The starting design is a minibinder of three helices, set against a MaoC-like domain-containing protein from Streptomyces.

Target sequence: MGAVKYWEDLAHAPVRRFGPVVFGSALLDQLLDLMGEKHPVHDSDDFARGTDRRRRIVPGGFIHSITSGWVVQHGSPAAVVGMRRLGWDFVRPLYPDTPFWFTTATDRAEEIDDRIGLVETTRRVFDENDRTYAIGRMSVVLLRHAAQRNAATGRVQ

Starting design: MELTEEEKKLQKETLKYLKKKKKKFSKLIKKTEKEIEEDGENLEEKKEFLRNLRAFMYGFFYFTVNEYFGIGIELFLELVKN

A model of the two together, with the target as the first chain:
């Protein structure tokens, strides 16, 4: 796990590409069991339909979790003060065992004050033919590294 | 900002829930690590399974802590330091 990221790091971040990610059927089975025990997001009907390969898809929340984990494991946990908005458009069903890739892009960065800033990002999930399966948009407030660095060094500014 | 007593209670209950889930994740991770060490059939599939299991756990904890608490980086690091 790498160093914590701050507003400045994300504000200037280039587009990042990750993958291939293969969310396997076995992993889906284990995670549905581990996460879906009496969880209101996925009822038993969805579980029963999940045994039909033509109907079983990777849940949208699982897509968010696994892509977030890939981002964090490359040393990129961010110092989030608050999440203003999280939204996903799931435009095509993603089936297990299908390799996918995703990108992260900073769409907008705005200073709020000397301590915090806003970042809006887009995460696009796609296959080897660049067909889009999901688009995630996040708006988060992050601590600024400059304010943390100034406080830590005791600089007069 | 100071948390209300209700927010402190929700934070404590959420952390308890996440620690319970961490135990379930840890059990599955250890089982998979043992299977990989035994170098049996489907070694590459088991390595991919483990990679994505860890990624899922980290992403789930990171998302949940940040969504519920808004100041969750230290709490997230505590949850995953093992």
């Amino acid at each position: 796990m790498g160093a914590v990221k701050y507003w400045e790091d994300l504000a200037h971040a280039p587009v990042r590409r990750f993958g291939p990610v293969v969310f396997g059927s076995a992993l889906l089975d284990q995670l549905l069991d581990l996460m879906g025990e009496k969880h209101p997001v996925h009822d038993s009907d969805d579980f029963a339909r999940g045994t039909d390969r033509r109907r079983r898809i990777v849940p949208g929340g699982f897509i968010h979790s696994i892509t977030s984990g890939w981002v964090v494991q490359h040393g990129s946990p961010a110092a989030v003060v608050g999440m203003r908005r999280l939204g996903w458009d799931f435009v095509r069903p993603l089936y297990p065992d299908t390799p996918f890739w995703f990108t992260t892009a900073t769409d907008r960065a705005e200073e709020i004050d000397d301590r915090i800033g806003l970042v809006e990002t887009t995460r696009r999930v796609f296959d080897e033919n660049d067909r889009t399966y999901a688009i995630g948009r996040m708006s988060v407030v992050l601590l600024r590294h400059a304010a943390q660095r100034n406080a830590a060094t005791g600089r007069v500014q | 900002m100071e948390l209300t007593e209700e927010e402190k209670k929700l934070q404590k209950e959420t952390l308890k829930y996440l620690k319970k889930k961490k135990k379930k994740f840890s059990k599955l991770i250890k089982k998979t690590e043992k299977e990989i060490e035994e170098d049996g059939e489907n070694l590459e599939e088991k390595k991919e399974f483990l990679r994505n299991l860890r990624a899922f756990m980290y992403g789930f904890f990171y998302f949940t802590v940040n969504e519920y608490f808004g100041i969750g980086i230290e709490l997230f690091l505590e949850l995953v330091k093992n």

Binder helix 2 supplies most of the interface, running along the target helix that spans H64 to H74. Binder helix 1 covers the target's L31, L34 and M35, and helix 3 reaches the target's V4, V72 and P77. All structures and effects on binding described here come from prediction, with none measured in a laboratory. Each mutant is compared with the template, the best design up to that point.

The mutant R54K/I71Y is superior by the score. Binder loop residue I71 has no lasting contact, whereas the larger tyrosine reaches the target's hydrophobic V81 and L143. Binder position 54 only grazes target Q73 as either arginine or lysine. The tyrosine is the likelier contributor, although the mutations are not separated. Both enter the template.

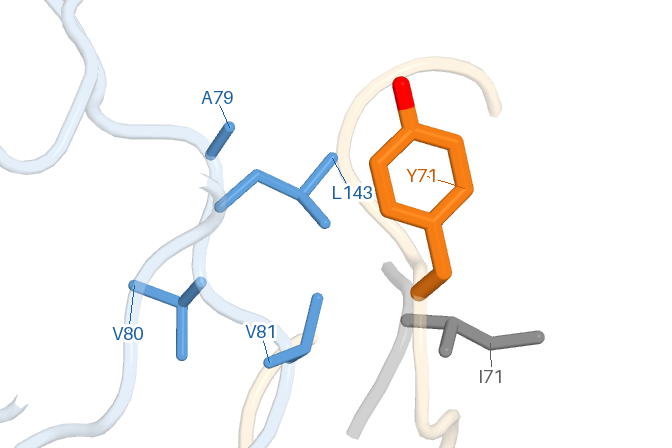
I71Y beside target A79, V80, V81 and L143, with the old side chain gray, the new one orange and target residues blue. Each close-up shows one of several predicted models, with close polar atoms joined by dashes; the text follows the consensus of the predictions, so the two can differ.

R51F/F56V/F63T/G70P is predicted to bind more tightly. In binder helix 2, F51 keeps arginine's contact with target W70, adds Q73 and H74, and hydrogen-bonds to Q73 through its backbone. The smaller V56 retains target F23 and L31 while exchanging M35, F62 and S65 for I66. T63 gives up target M83 and L86 but hydrogen-bonds to H64. P70 hardly meets the target and may stiffen the binder loop, where Y71 gains a backbone hydrogen bond to target V81. Credit belongs to the group, and all four are carried forward.

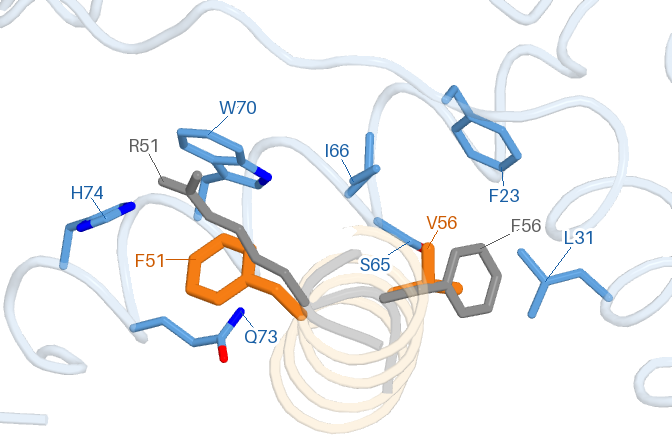
F56V and R51F with target F23, L31, S65, I66, W70, Q73 and H74.

Y62N/I73V is predicted to be tolerated, with no gain, so the template stays. Asparagine loses the tyrosine's hydrogen bond to the target A78 backbone and only brushes V72 and P77. In binder helix 3, V73 keeps target V4, P77 and A79 and adds A78. Either the tyrosine is dispensable or the valine offsets its loss.

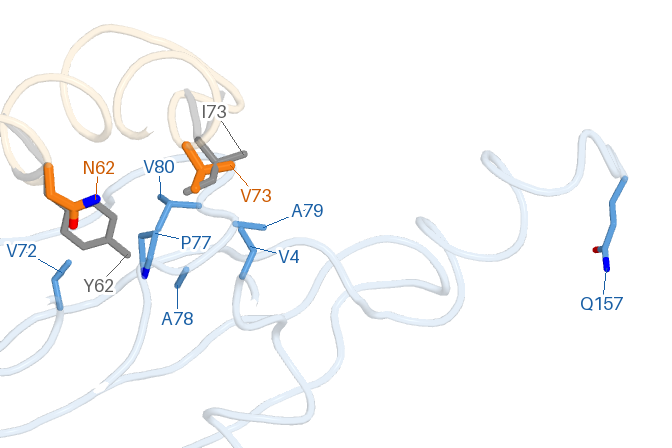
I73V and Y62N with target V4, V72, P77, A78, A79, V80 and Q157.

F25W/N66Q scores level with the template and is not adopted. In binder helix 1, tryptophan covers the same target residues as phenylalanine, L31, L34 and M35, suggesting that either ring suits this greasy patch. Binder Q66 keeps target V80 and adds contact and a backbone hydrogen bond with M83, without a net benefit.

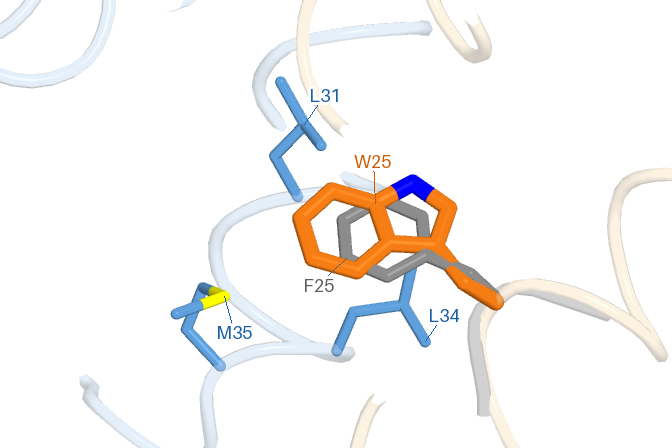
F25W against target L31, L34 and M35.

F51K/Y71I is expected to bind about as well as the template, which is retained. Binder K51 keeps only target W70. I71 loses the tyrosine's hydrogen bond to target R115, but still touches V81 and L143 and shifts its backbone bond to V80. Isoleucine thus reaches a patch that it misses in the starting design, perhaps because the loop now contains proline.

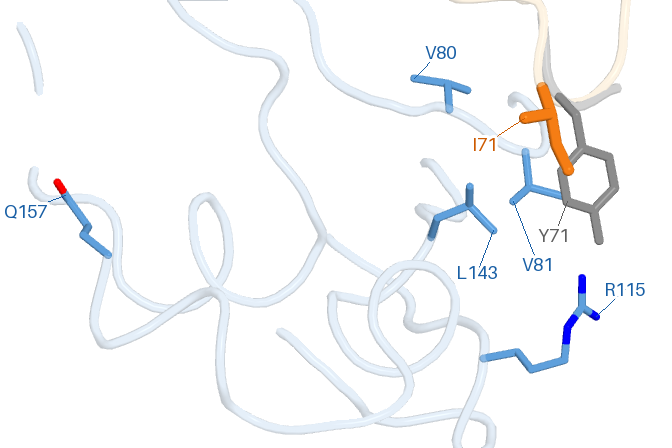
Y71I with target V80, V81, R115, L143 and Q157.

A55S/E74G is predicted to be neutral and is set aside. Binder A55 lies against target G69, where the absence of a side chain lets the helices approach closely. Serine is small enough to keep that contact, and it also touches target I66 and hydrogen-bonds to Q73. Binder position 74 stays off the interface with either residue.

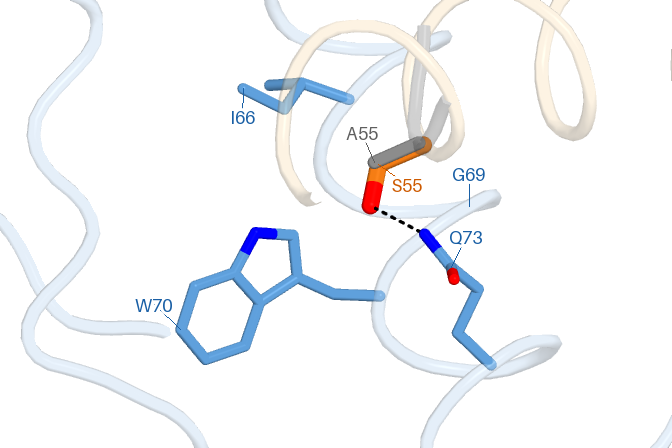
A55S with target I66, G69, W70 and Q73.

N52Q/A55V/T63D/P70V is expected to be a much weaker binder. The longer Q52 keeps its hydrogen bond to the target V22 backbone and gains G24 and L27, but loses I66 and the bond to W70. V55 puts a branched side chain against target I66, G69 and W70, while binder F51 loses Q73. D63 hydrogen-bonds to target H64 and S68, and V70 remains peripheral. Crowding at 55, altered bonding at 52 or a looser loop could each be responsible.

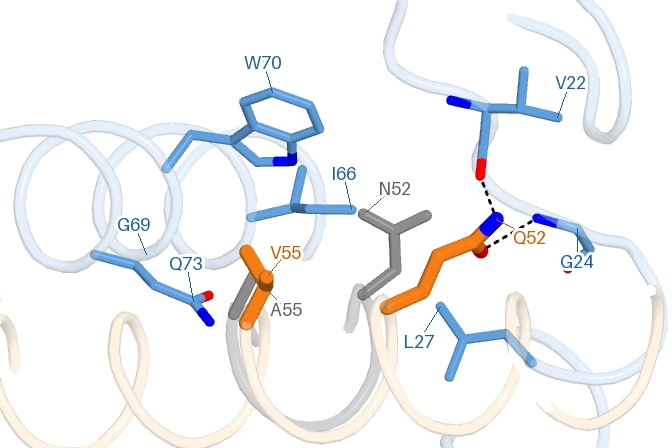
N52Q and A55V with target V22, G24, L27, I66, G69, W70 and Q73.

G59Y/Y62W/P70Y/Y71K is predicted to be highly damaging. Binder G59 sits just off target S65, S68 and G69; tyrosine there contacts H64, S65 and S68 and hydrogen-bonds to H64, while binder T63 loses its own bond to that histidine. W62 trades target V72, P77 and A78 for V80. Y70 bonds to target R115, but K71 loses all stable contact. Binder helix 1 also sheds contacts, so added bulk may be displacing the binder.

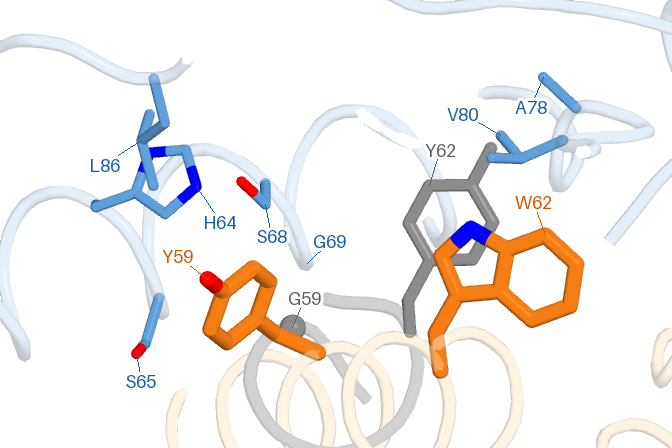
G59Y and Y62W with target H64, S65, S68, G69, A78, V80 and L86.

A55W/Y71I is far inferior by the score. Tryptophan spreads over target G69, W70 and Q73, and binder F51 loses Q73 and H74. I71 makes the same contacts as in the tolerated F51K/Y71I mutant, which points to the tryptophan. A large ring at 55 probably disturbs the close fit of the two helices.

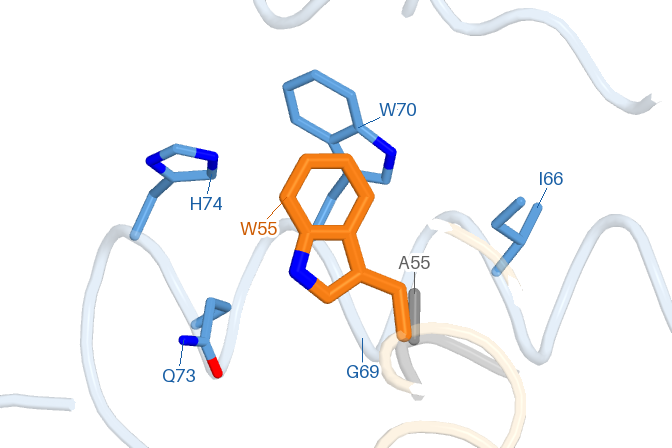
A55W with target I66, G69, W70, Q73 and H74.

L28N/F51Q/Y62V/I73M is predicted to bind more weakly. N28 adds a hydrogen bond to its existing partner, target Q30, and M73 keeps the isoleucine's partners. Q51 loses target W70, and V62 loses P77 and the A78 bond while scarcely reaching V72. Thinning both aromatic sites together may explain the decline, but no mutation is isolated.

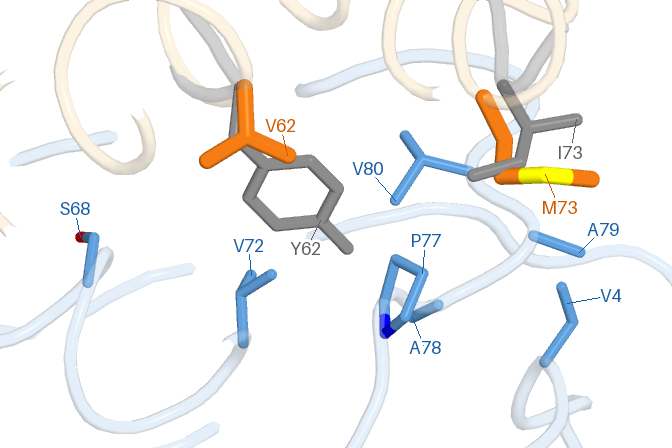
I73M and Y62V with target V4, S68, V72, P77, A78, A79 and V80.

F51L/E74D makes no appreciable difference to the score, and the template stands. Leucine holds target W70 but lets go of Q73 and H74, and binder D74, like the glutamate, has no persistent partner. As with lysine, the ring's extra contacts at 51 appear expendable.

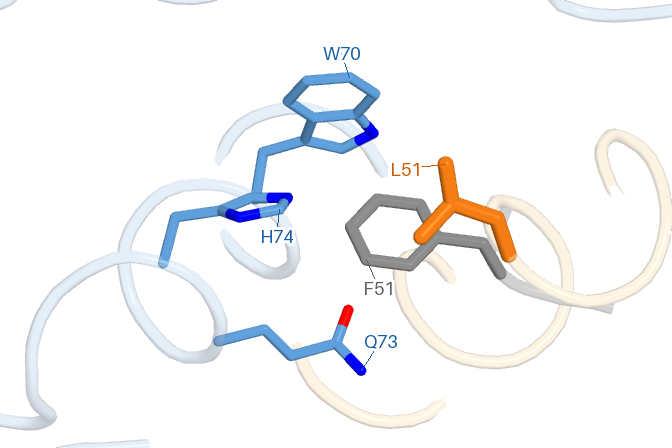
F51L with target W70, Q73 and H74.

V56I/G59S/E74L/F76I is expected to bind far more weakly. I56 exchanges target F23 for S65, and L74 stays unengaged. S59 hydrogen-bonds to the target S65 backbone, yet binder T63 loses its bond to H64, as it does in the mutant containing G59Y. This recurrence suggests that there is little room for a side chain at 59. In helix 3, I76 also forfeits the phenylalanine's contacts with target V72 and P77, another plausible cost.

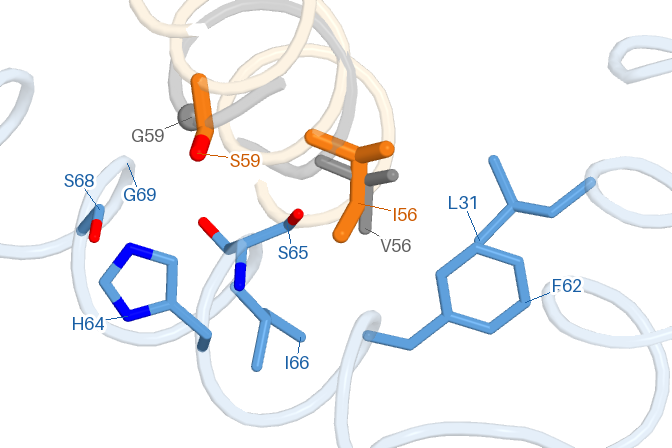
V56I and G59S with target L31, F62, H64, S65, I66, S68 and G69.

L28E/Y58A is predicted to be tolerated and does not replace the template. Glutamate meets target Q30 as leucine does, consistent with a polar partner that accepts varied neighbours. Alanine removes the binder ring that rests on target Q73, and binder K24 loses target L34. Neither contact seems essential.

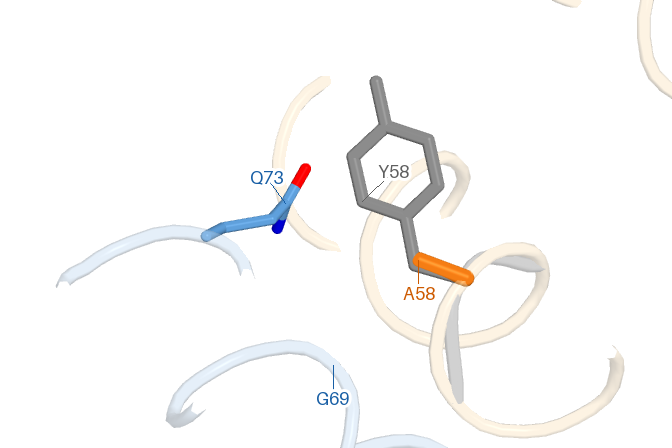
Y58A with target G69 and Q73.

With Y71H/E74D, predicted binding is essentially unchanged, as is the template. Histidine preserves the contact and backbone hydrogen bond with target V81 but loses L143 and R115. Binder D74 again has no partner. Together with Y71I, this suggests that V81 is the more relevant contact for the loop.

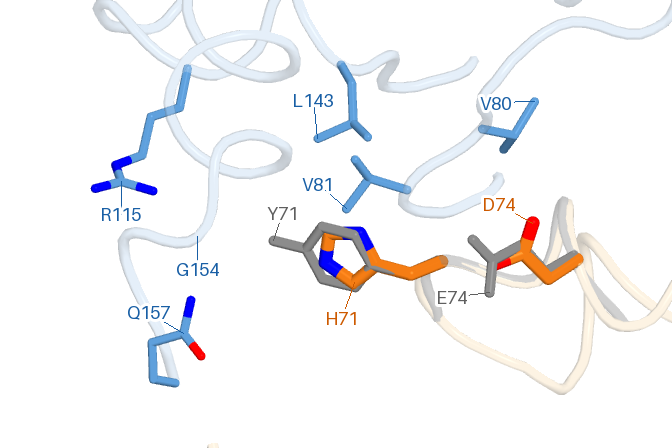
Y71H and E74D with target V80, V81, R115, L143, G154 and Q157.

N66W/P70V is predicted to be severely damaging. Binder W66 extends from target V80 to M83 and V140, while binder F76 loses target V72. V70 only skims target V81, as proline does. The contacts alone do not account for so large a drop. Tryptophan may be too bulky where glutamine fits, or the loop may need its proline, since P70V also appears in an earlier mutant with a much poorer score.

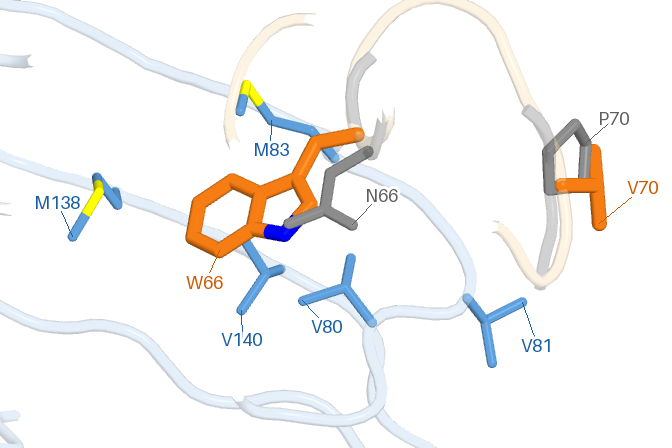
N66W and P70V with target V80, V81, M83, M138 and V140.

K24D/F51V is on a par with the template by the score and is not kept. Binder D24 touches target L34 as lysine does, despite the reversed charge. V51 makes only glancing contact with target W70 and Q73, and binder K21 loses its contact with the body of target M35. Even firm contact with W70 therefore seems optional at position 51.

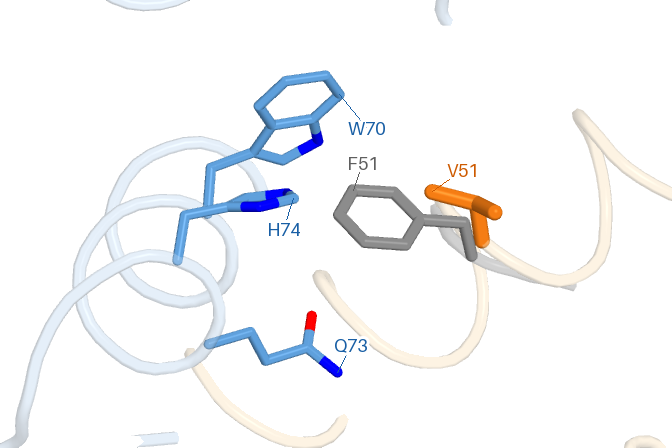
F51V with target W70, Q73 and H74.

K21R/F51L/L53F/Y62A is expected to be a weaker binder. R21 gains a salt bridge to target E37 and keeps the backbone bond to L34, but loses M35. F53 spreads from target L27 onto L31 and L34, while binder F25 loses L31 and M35, as if the rings compete. L51, tolerated earlier, retains target W70, and A62 loses contact altogether. Because Y62N is tolerated alongside I73V, removal of that tyrosine is not a sufficient explanation.

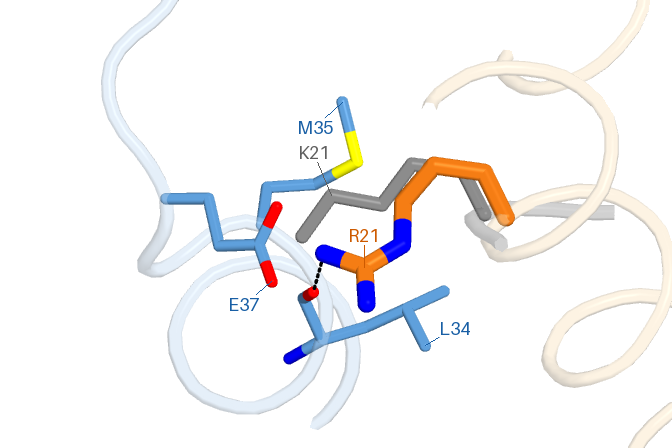
K21R with target L34, M35 and E37.

The best design overall is the template carrying R51F, R54K, F56V, F63T, G70P and I71Y. It is far superior to the starting design by the score, and its interface is predicted with confidence.

Final design: MELTEEEKKLQKETLKYLKKKKKKFSKLIKKTEKEIEEDGENLEEKKEFLFNLKAVMYGFFYTTVNEYFPYGIELFLELVKN

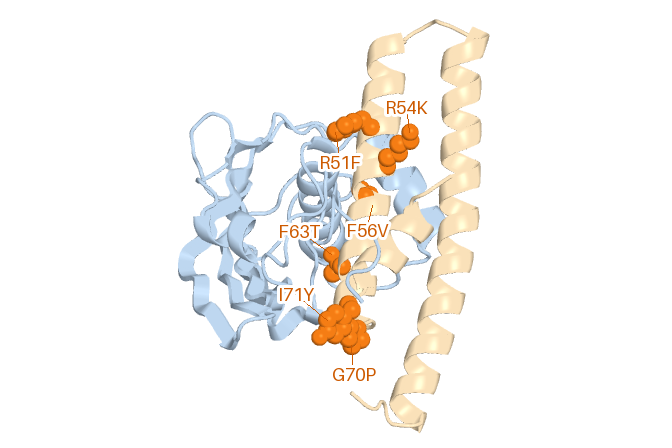
The final complex, with the target pale blue, the binder pale orange and side chains that differ from the start as orange spheres.

The predictions favor a binder whose second helix lies close against the target, with alanine or serine at 55 facing target G69 and glycine at 59. Binder N52 and T63 supply hydrogen bonds to target V22, W70 and H64. Hydrophobic binder residues F25, F49, L53, V56 and F60 cover target F23, L27, L31, M35 and I66, with tryptophan also acceptable at 25. Binder Y62, I73 and F76 cover the region around target P77, although asparagine at 62 passes when paired with valine at 73. The favored loop has proline at 70 and a residue at 71 that reaches target V81, whether tyrosine, histidine or isoleucine. Binder positions 24, 28, 51, 58 and 74 accept varied side chains.

The predictions argue against bulk at 55, any side chain at 59, tryptophan at 66, and replacement of P70 or F76, though each warning comes from mutants with several mutations. On this target, additional contacts appear to be worth little when they disturb the close fit of the helices.